Student: The target is the calponin-homology (CH) domain of mouse cilia and flagella-associated protein 47.

Target sequence: SDSERILLSWLNTNYESQRTSIWKNNKSDVPPGRWIVNFDSDLLDGLVFATQLAAYCPFLIETYFINMYTKPKRPEQYLHNCLIIINSLREIGFDLNIQAIDICDPNPVLMLMLCVYLYERLP

Starting binder: NLFKDPEDQKRYRKLLKVLKKHGLSIYDLKRKIPNEDMFEFFLKYIRASIDSGSDEDEEKLANFFRT

Modelled complex:
């Protein structure tokens, strides 16, 4: 649908434009390029949410996003990233009843809701 | 349009029943997803979760709309 295309385009644009600037201090830490086509499996490592938030709230980078695993391998690393996302959302006052496990497991309904919530409020 | 597809109409009514069961209303929906086009997309996306009938899925859905 048009809404789906709009959301995916927004996610892809910000991911590509931000991924090299957030983690620029170590080239091996830059997450690889990604073509985002869904709102669950492509987002469950937290990195795309970090790029959306950083695009509009760059002050979150130093405190939160610099501590993320950019190439997570184990479940605890995914959970760590998603906890960072949840904490950064609380930092900017977003009132969401969503947990880190809802992102990294993932819960497809809640993840789409998060994408829509951010799109309507960040740009 | 929400009522264009009869299955979407059925799922919208089921969503409202789930919200009412958890003490929520149409207002809680509009507070979280005020844009009608995004809401229509959301409703189509969640049809599998709503159709499953899982109590855990219903509770998680209601909790998102709860303040």
């Amino acid at each position: 649908s048009d809404s789906e295309r709009i959301l995916l385009s927004w996610l892809n644009t910000n991911y590509e434009s931000q991924r090299t600037s957030i983690w620029k201090n170590n080239k091996s830490d830059v997450p690889p390029g990604r073509w985002i086509v869904n709102f669950d499996s492509d987002l469950l490592d937290g990195l795309v949410f970090a790029t959306q938030l950083a695009a509009y709230c760059p002050f979150l980078i130093e405190t939160y996003f610099i501590n993320m695993y950019t190439k997570p391998k184990r479940p605890e690393q995914y959970l760590h990233n998603c906890l960072i996302i949840i904490n950064s959302l609380r930092e900017i006052g977003f009132d969401l009843n969503i947990q880190a496990i809802d992102i990294c497991d993932p819960n497809p309904v809640l993840m789409l809701m998060l994408c829509v919530y951010l799109y309507e409020r960040l740009p | 349009n929400l009522f264009k597809d009869p299955e979407d109409q059925k799922r919208y009514r089921k969503l409202l029943k789930v919200l009412k069961k958890h003490g929520l209303s149409i207002y809680d929906l509009k507070r979280k997803i005020p844009n009608e086009d995004m809401f229509e997309f959301f409703l189509k996306y969640i049809r599998a979760s709503i159709d499953s009938g899982s109590d855990e899925d219903e509770e998680k859905l209601a909790n998102f709309f709860r303040t």

Tutor: All structures and binding outcomes here are predictions, with no measurements behind them.

Student: With the starting binder as the parent, what does F42N in helix 3 do?

Tutor: It comes out behind in the prediction. F42 rests against the target's V109 and M113, and the variant has no reliably modelled position on the target. Asparagine's polar amide may be a poor partner for these nonpolar side chains.

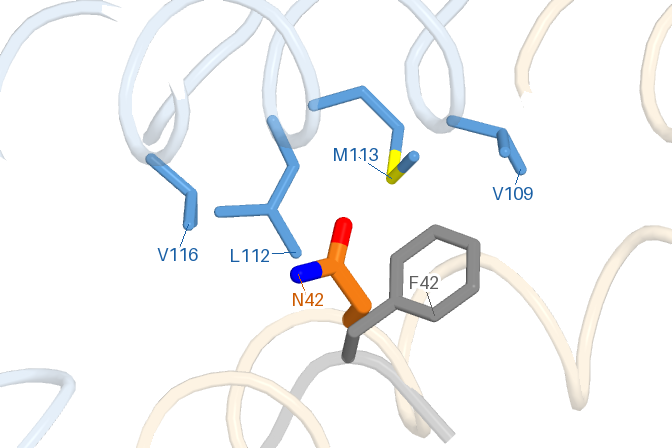
F42N overlaid on the parent's pose, with the old side chain in gray, the new one in orange, and target residues V109, L112, M113 and V116 in blue. These views use one predicted model apiece and draw its polar contacts as dashes; the discussion ignores those that don't recur across predictions.

Student: And Y45L, in the same helix?

Tutor: Predicted affinity falls. Y45 lies against the target's F39, P108 and L112 and hydrogen-bonds to its D40. Leucine lacks both ring and hydroxyl, so it may cover less of this surface, though the variant's placement is uncertain.

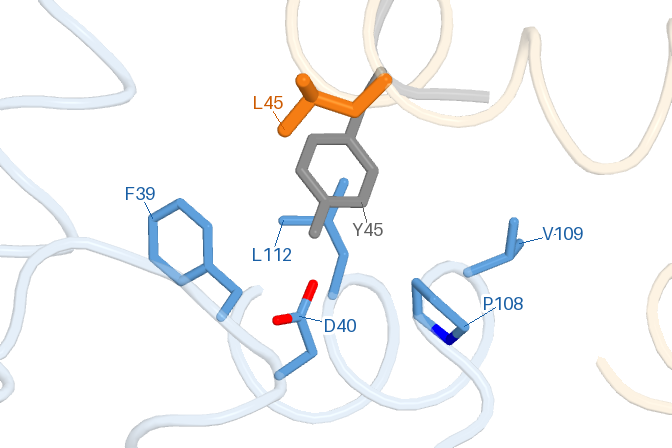
Y45L with target residues F39, D40, P108, V109 and L112.

Student: What about R66L in helix 4?

Tutor: That is a predicted loss. R66 makes a backbone hydrogen bond with the target's N97. Leucine could in principle keep such a bond, and without a dependable model of the variant, the contacts leave the loss unexplained.

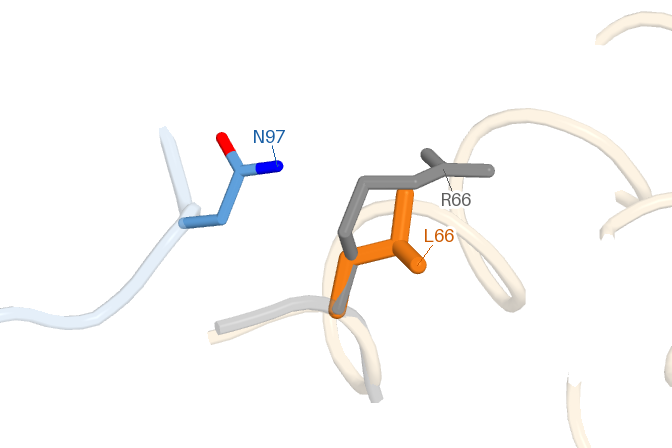
R66L beside target residue N97.

Student: How does the loop replacement I33V fare?

Tutor: It is predicted to be damaging. I33 touches the target's V116. Valine is one carbon smaller and might not reach as well, but its contacts cannot be established.

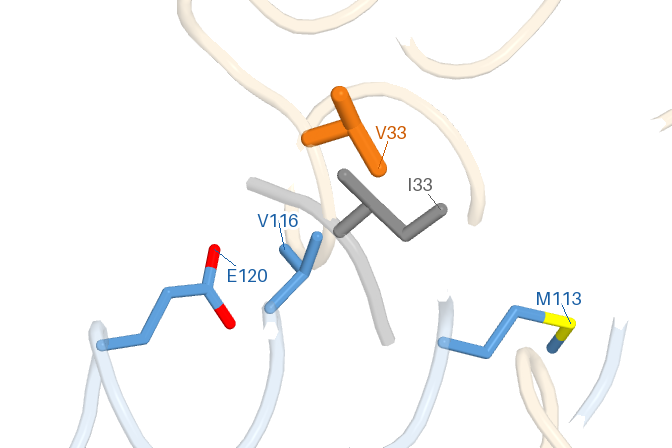
I33V with target residues M113, V116 and E120.

Student: What happens with F41R in helix 3?

Tutor: Predicted affinity falls sharply. F41 nestles among the target's S3, E4, L7, F39 and L112, whereas the variant finds no convincing fit. Arginine probably brings a charge into a largely nonpolar site that suits a ring.

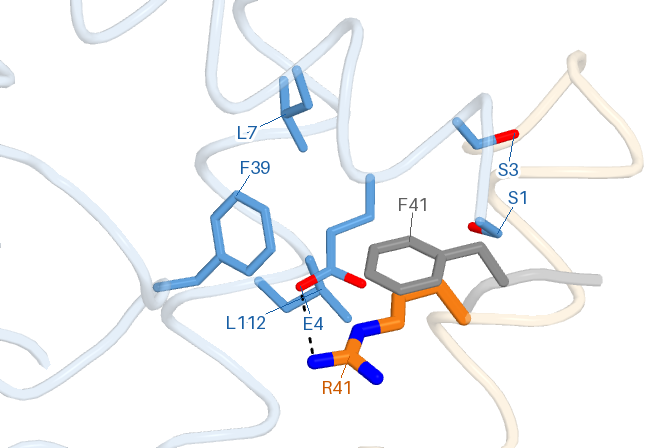
F41R among target residues S3, E4, L7, F39 and L112.

Student: And M38I, a turn earlier?

Tutor: It comes out behind in the prediction. M38 reaches the target's S3, L7, V116 and Y119. Where isoleucine would sit is unclear, but its branched shape may fit less well than methionine's flexible chain.

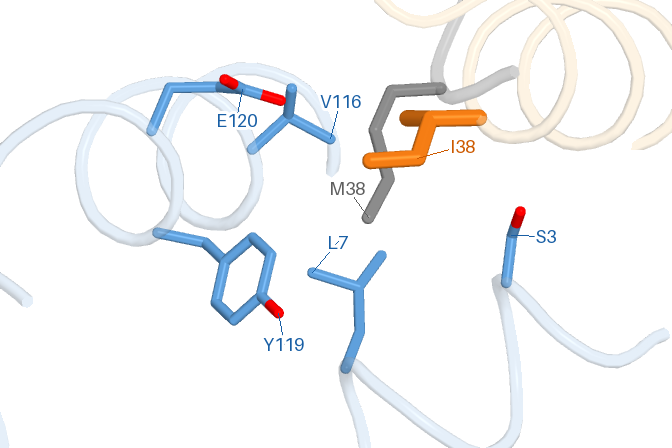
M38I with target residues S3, L7, V116 and Y119.

Student: What does N63W do in helix 4?

Tutor: It gives a predicted loss. N63 has a backbone hydrogen bond with the target's N97, and the variant cannot be placed with confidence. The bulky indole may crowd that target loop.

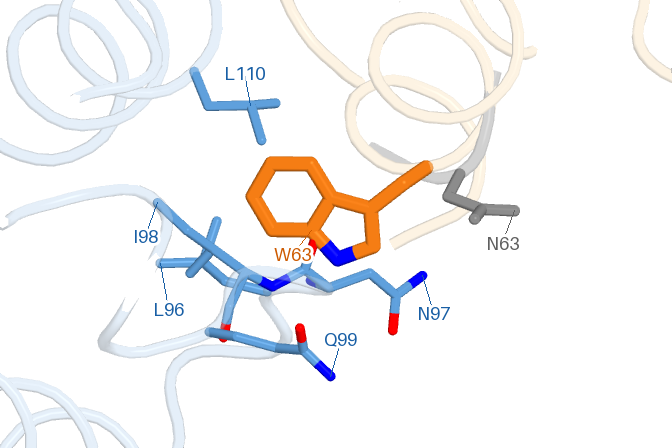
N63W overlaid on the parent's pose, near target residues L96, N97, I98 and Q99.

Student: Back in helix 3, what about M38P?

Tutor: Predicted affinity falls, and no clear bound arrangement emerges. Proline is unlikely to span methionine's site between the target's L7 and Y119, and it may also constrain the binder's backbone.

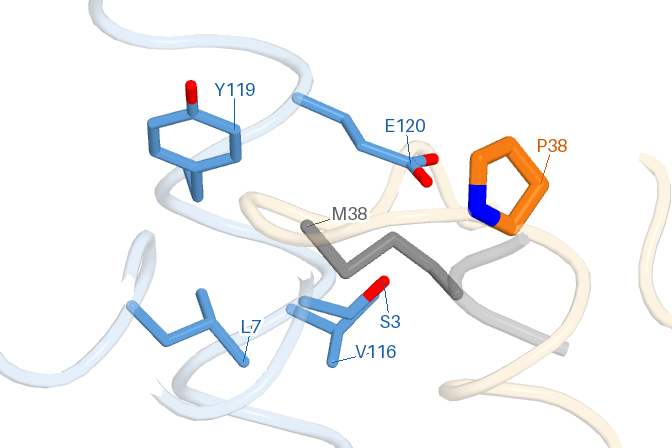
M38P overlaid on the parent's pose, with target residues S3, L7, V116 and Y119.

Student: How does N35L+K60N do, pairing a loop position with one in helix 4?

Tutor: It is a large predicted loss. N35 only grazes the target's E120, while K60 forms a salt bridge with its D102. Removing that charge pair is a plausible cause, but the variant has no trustworthy pose and neither replacement is tested alone.

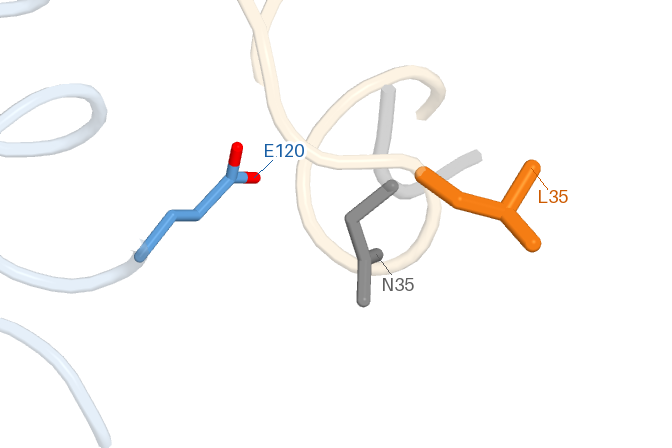
N35L overlaid on the parent's pose, beside target residue E120.

Student: And F42W+Y45I, both in helix 3?

Tutor: The pair comes out far behind in the prediction. In the parent, F42 meets the target's V109 and M113, and Y45 its F39, D40, P108 and L112. The new contacts are unresolved, so crowding by tryptophan, loss of the tyrosine, or both could be responsible.

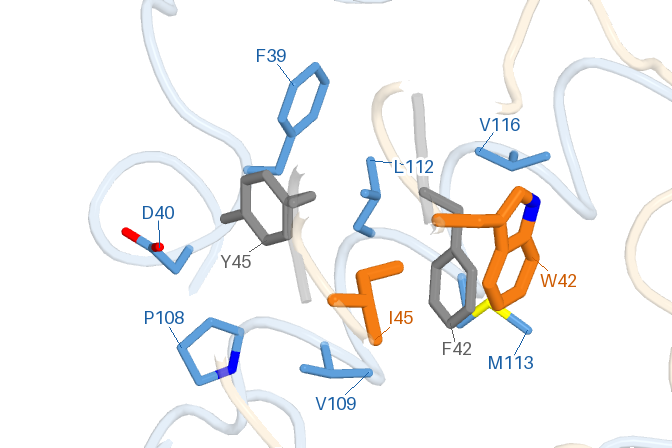
F42W+Y45I overlaid on the parent's pose, with target residues F39, D40, P108, V109, L112 and M113.

Student: What about G53F, in the loop between helices 3 and 4?

Tutor: It is a large predicted gain, and this variant replaces the starting binder as the parent. Glycine makes no lasting contact, whereas phenylalanine lies against the target's V109, probably burying more nonpolar surface. Elsewhere, the binder's F64 picks up the target's I98, and the binder's Y45 loses its hydrogen bond to target D40.

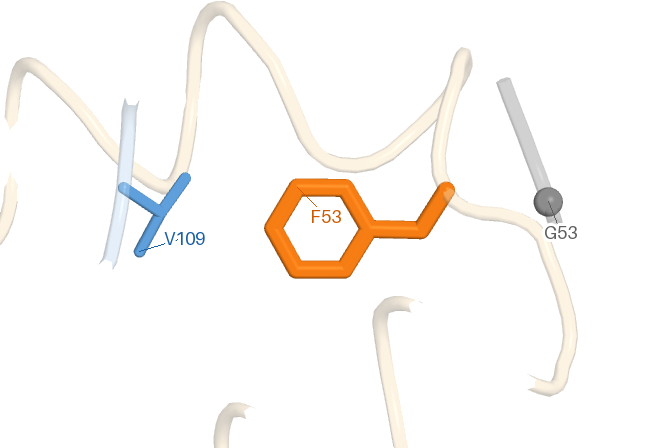
G53F beside target residue V109, with the old binder overlaid on the new pose.

Student: What does D37E in helix 3 do to this parent?

Tutor: Predicted affinity falls. Aspartate and glutamate both make a backbone hydrogen bond with the target's S3, so the contacts do not explain the difference.

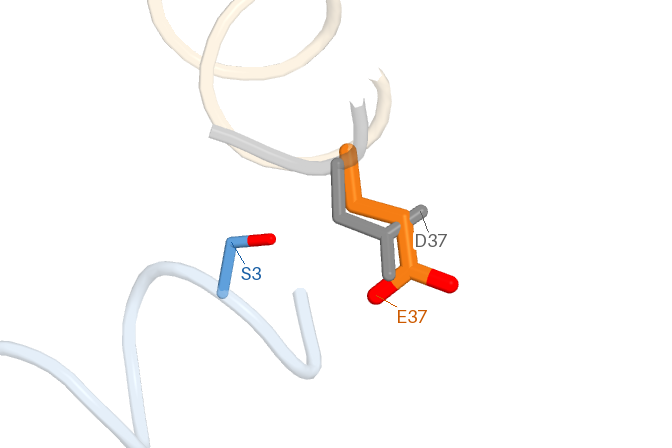
D37E beside target residue S3.

Student: And R31P in helix 2?

Tutor: It is predicted to be damaging. R31 just brushes the target's R121, and proline makes no persistent contact. With so little contact at stake, disturbance of the helix is a possible reason.

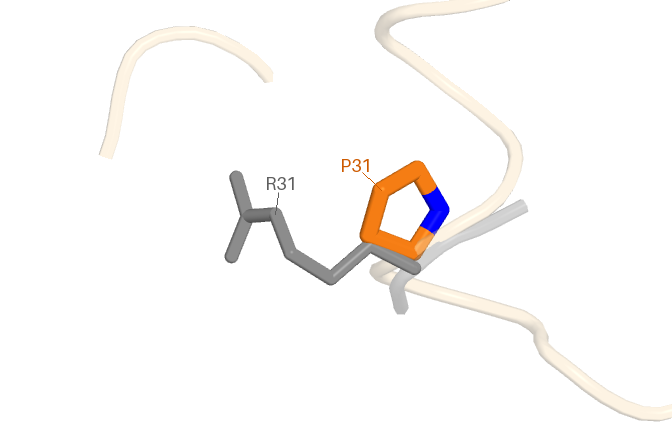
R31P, with no target residue close enough to be drawn.

Student: How does F41K fare in helix 3?

Tutor: It comes out far behind in the prediction. Here F41 sits against the target's S3, E4, F39 and L112, and the lysine variant has no settled placement. As with arginine, a positive charge seems a poor substitute for the ring, even with the target's acidic E4 nearby.

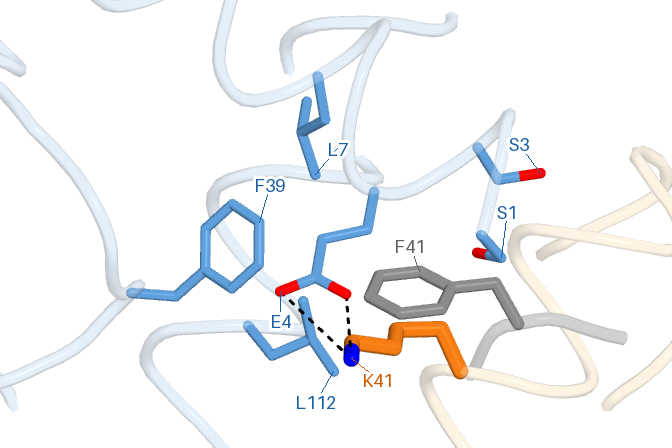
F41K among target residues S3, E4, L7, F39 and L112.

Student: What about R31I+F65M, in helices 2 and 4?

Tutor: Together they give a predicted loss. Isoleucine skims the target's R121 much as arginine does. F65 presses against the target's M113, which methionine hardly reaches, and the binder's I33 loses its contact with that residue too. Thinner packing there may matter, though the round does not separate the replacements.

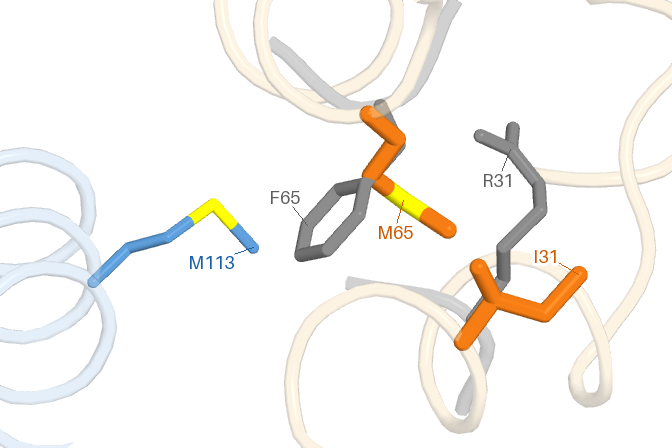
R31I+F65M with target residue M113.

Student: And M38W in helix 3?

Tutor: Predicted affinity falls steeply. In this parent M38 fits against the target's S3, I6 and Y119. The variant yields no reliable complex, and tryptophan may simply be too big. Taken with isoleucine and proline, it suggests that the site prefers a slender, flexible chain.

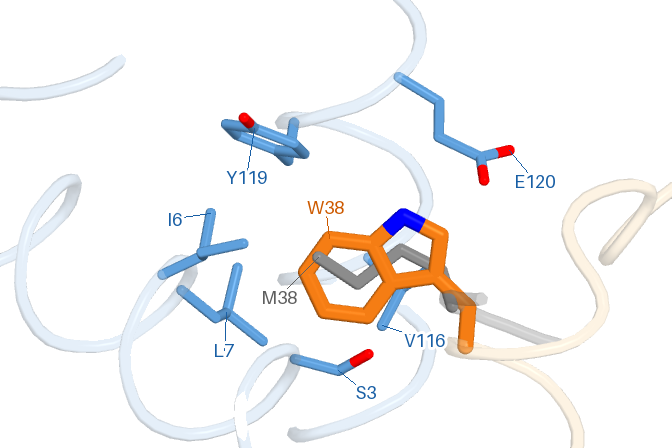
M38W with target residues S3, I6, L7, V116 and Y119.

Student: What does F42T do in that helix?

Tutor: It comes out far ahead in the prediction and becomes the parent. F42 contacts the target's V109, L112 and M113. Threonine keeps only M113, which the binder's L61 now also reaches. A smaller side chain may let the surrounding helices settle closer. Unlike asparagine, threonine offers a methyl group to this nonpolar patch, although those two replacements are made in different parents.

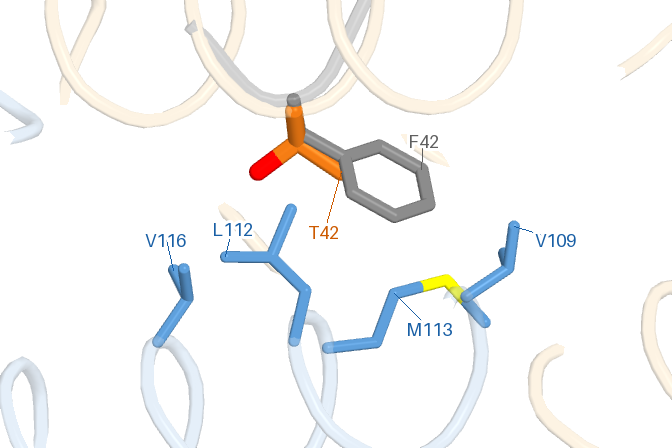
F42T with target residues V109, L112, M113 and V116.

Student: How about S49R+F65I, in helices 3 and 4?

Tutor: The pair is predicted to be advantageous and is carried forward. Serine scarcely meets the target's V109, while arginine lies against it, presumably using the nonpolar part of its chain. Isoleucine retains only a faint version of F65's contact with target M113. The binder's T42, Y45 and I46 gain packing with the target's L112, P108 and V109, respectively, while binder K32 loses a backbone hydrogen bond to target R121. Better packing along helix 3 may outweigh the losses, but neither replacement can take the credit alone.

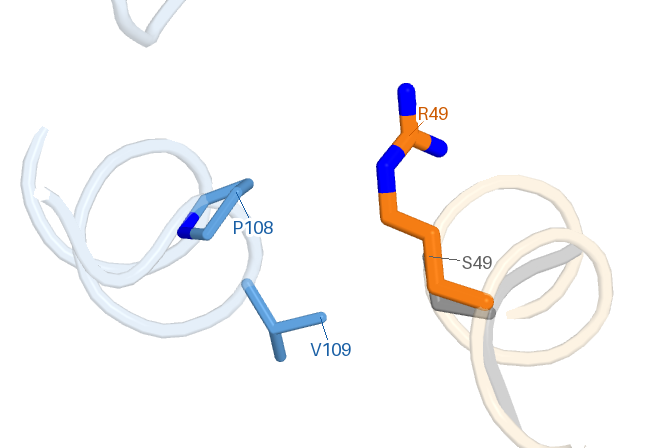
S49R with target residues P108 and V109.

Student: And K32L+R47V, in helices 2 and 3?

Tutor: Predicted affinity rises, and both are kept. K32 has only glancing contact with the target's L96, E120 and R121, whereas leucine rests on its Y117 and makes a backbone hydrogen bond with its R121. Binder position 47 has no consistent target contact before or after. The binder's N35 gains packing on target E120, and its T67 meets target L96 and hydrogen-bonds to the backbone of target N97. Meanwhile, the binder's I46 and F64 let go of the target's V109 and L96, respectively. Leucine against an aromatic ring is a plausible benefit, but an indirect effect of R47V cannot be excluded.

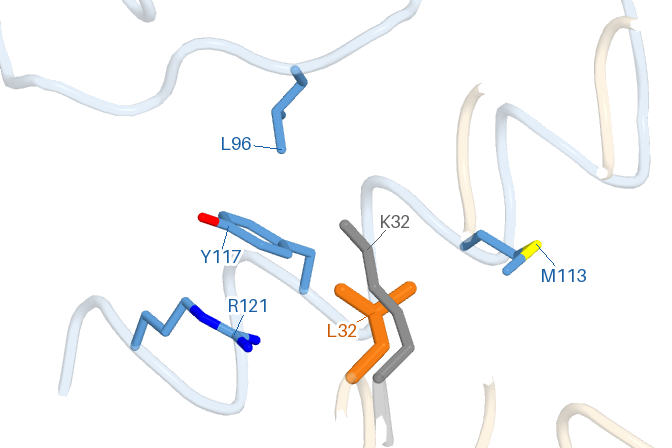
K32L with target residues L96, M113, Y117 and R121.

Student: Which design ranks highest overall?

Tutor: The one carrying K32L+F42T+R47V+S49R+G53F+F65I. It comes out far ahead of the start in the prediction, with a confidently modelled interface.

Its sequence: NLFKDPEDQKRYRKLLKVLKKHGLSIYDLKRLIPNEDMFEFTLKYIVARIDSFSDEDEEKLANFIRT

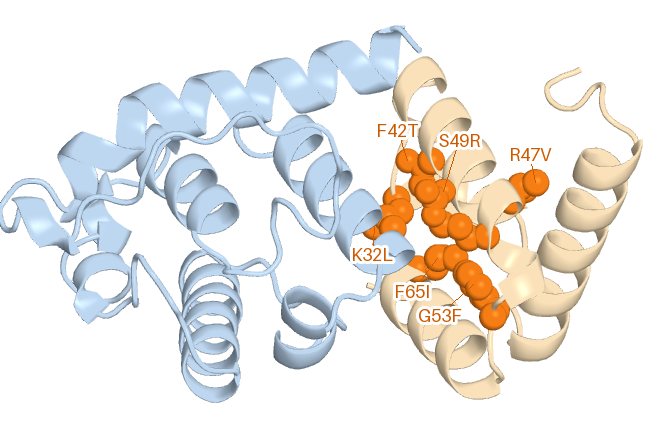
The whole final complex, with the target in pale blue, the binder in pale orange, and side chains that differ from the start as orange spheres.

Student: So what does this target want from a binder?

Tutor: The predictions favor well-fitted nonpolar cover over the target's V109, L112, M113 and V116 and their neighbors. On the binder, that means a flexible methionine at 38, aromatic rings at 41 and 45, and phenylalanine at 53 reaching target V109. With F53 present, the smaller threonine is preferred at 42, while L61 and F64 help cover target M113. L32 with V47, and R49 with I65, are supported only as pairs.

Around that core, the favored design keeps binder K60 paired with target D102, along with backbone hydrogen bonds from binder L32, D37 and N63 to target R121, S3 and N97, respectively.

The predictions argue against a positive charge at binder position 41, branched, rigid or bulky residues at 38, asparagine at 42, leucine at 45 or 66, proline at 31 and tryptophan at 63. Even I33V and D37E are predicted losses, so chemical similarity alone does not make a replacement safe.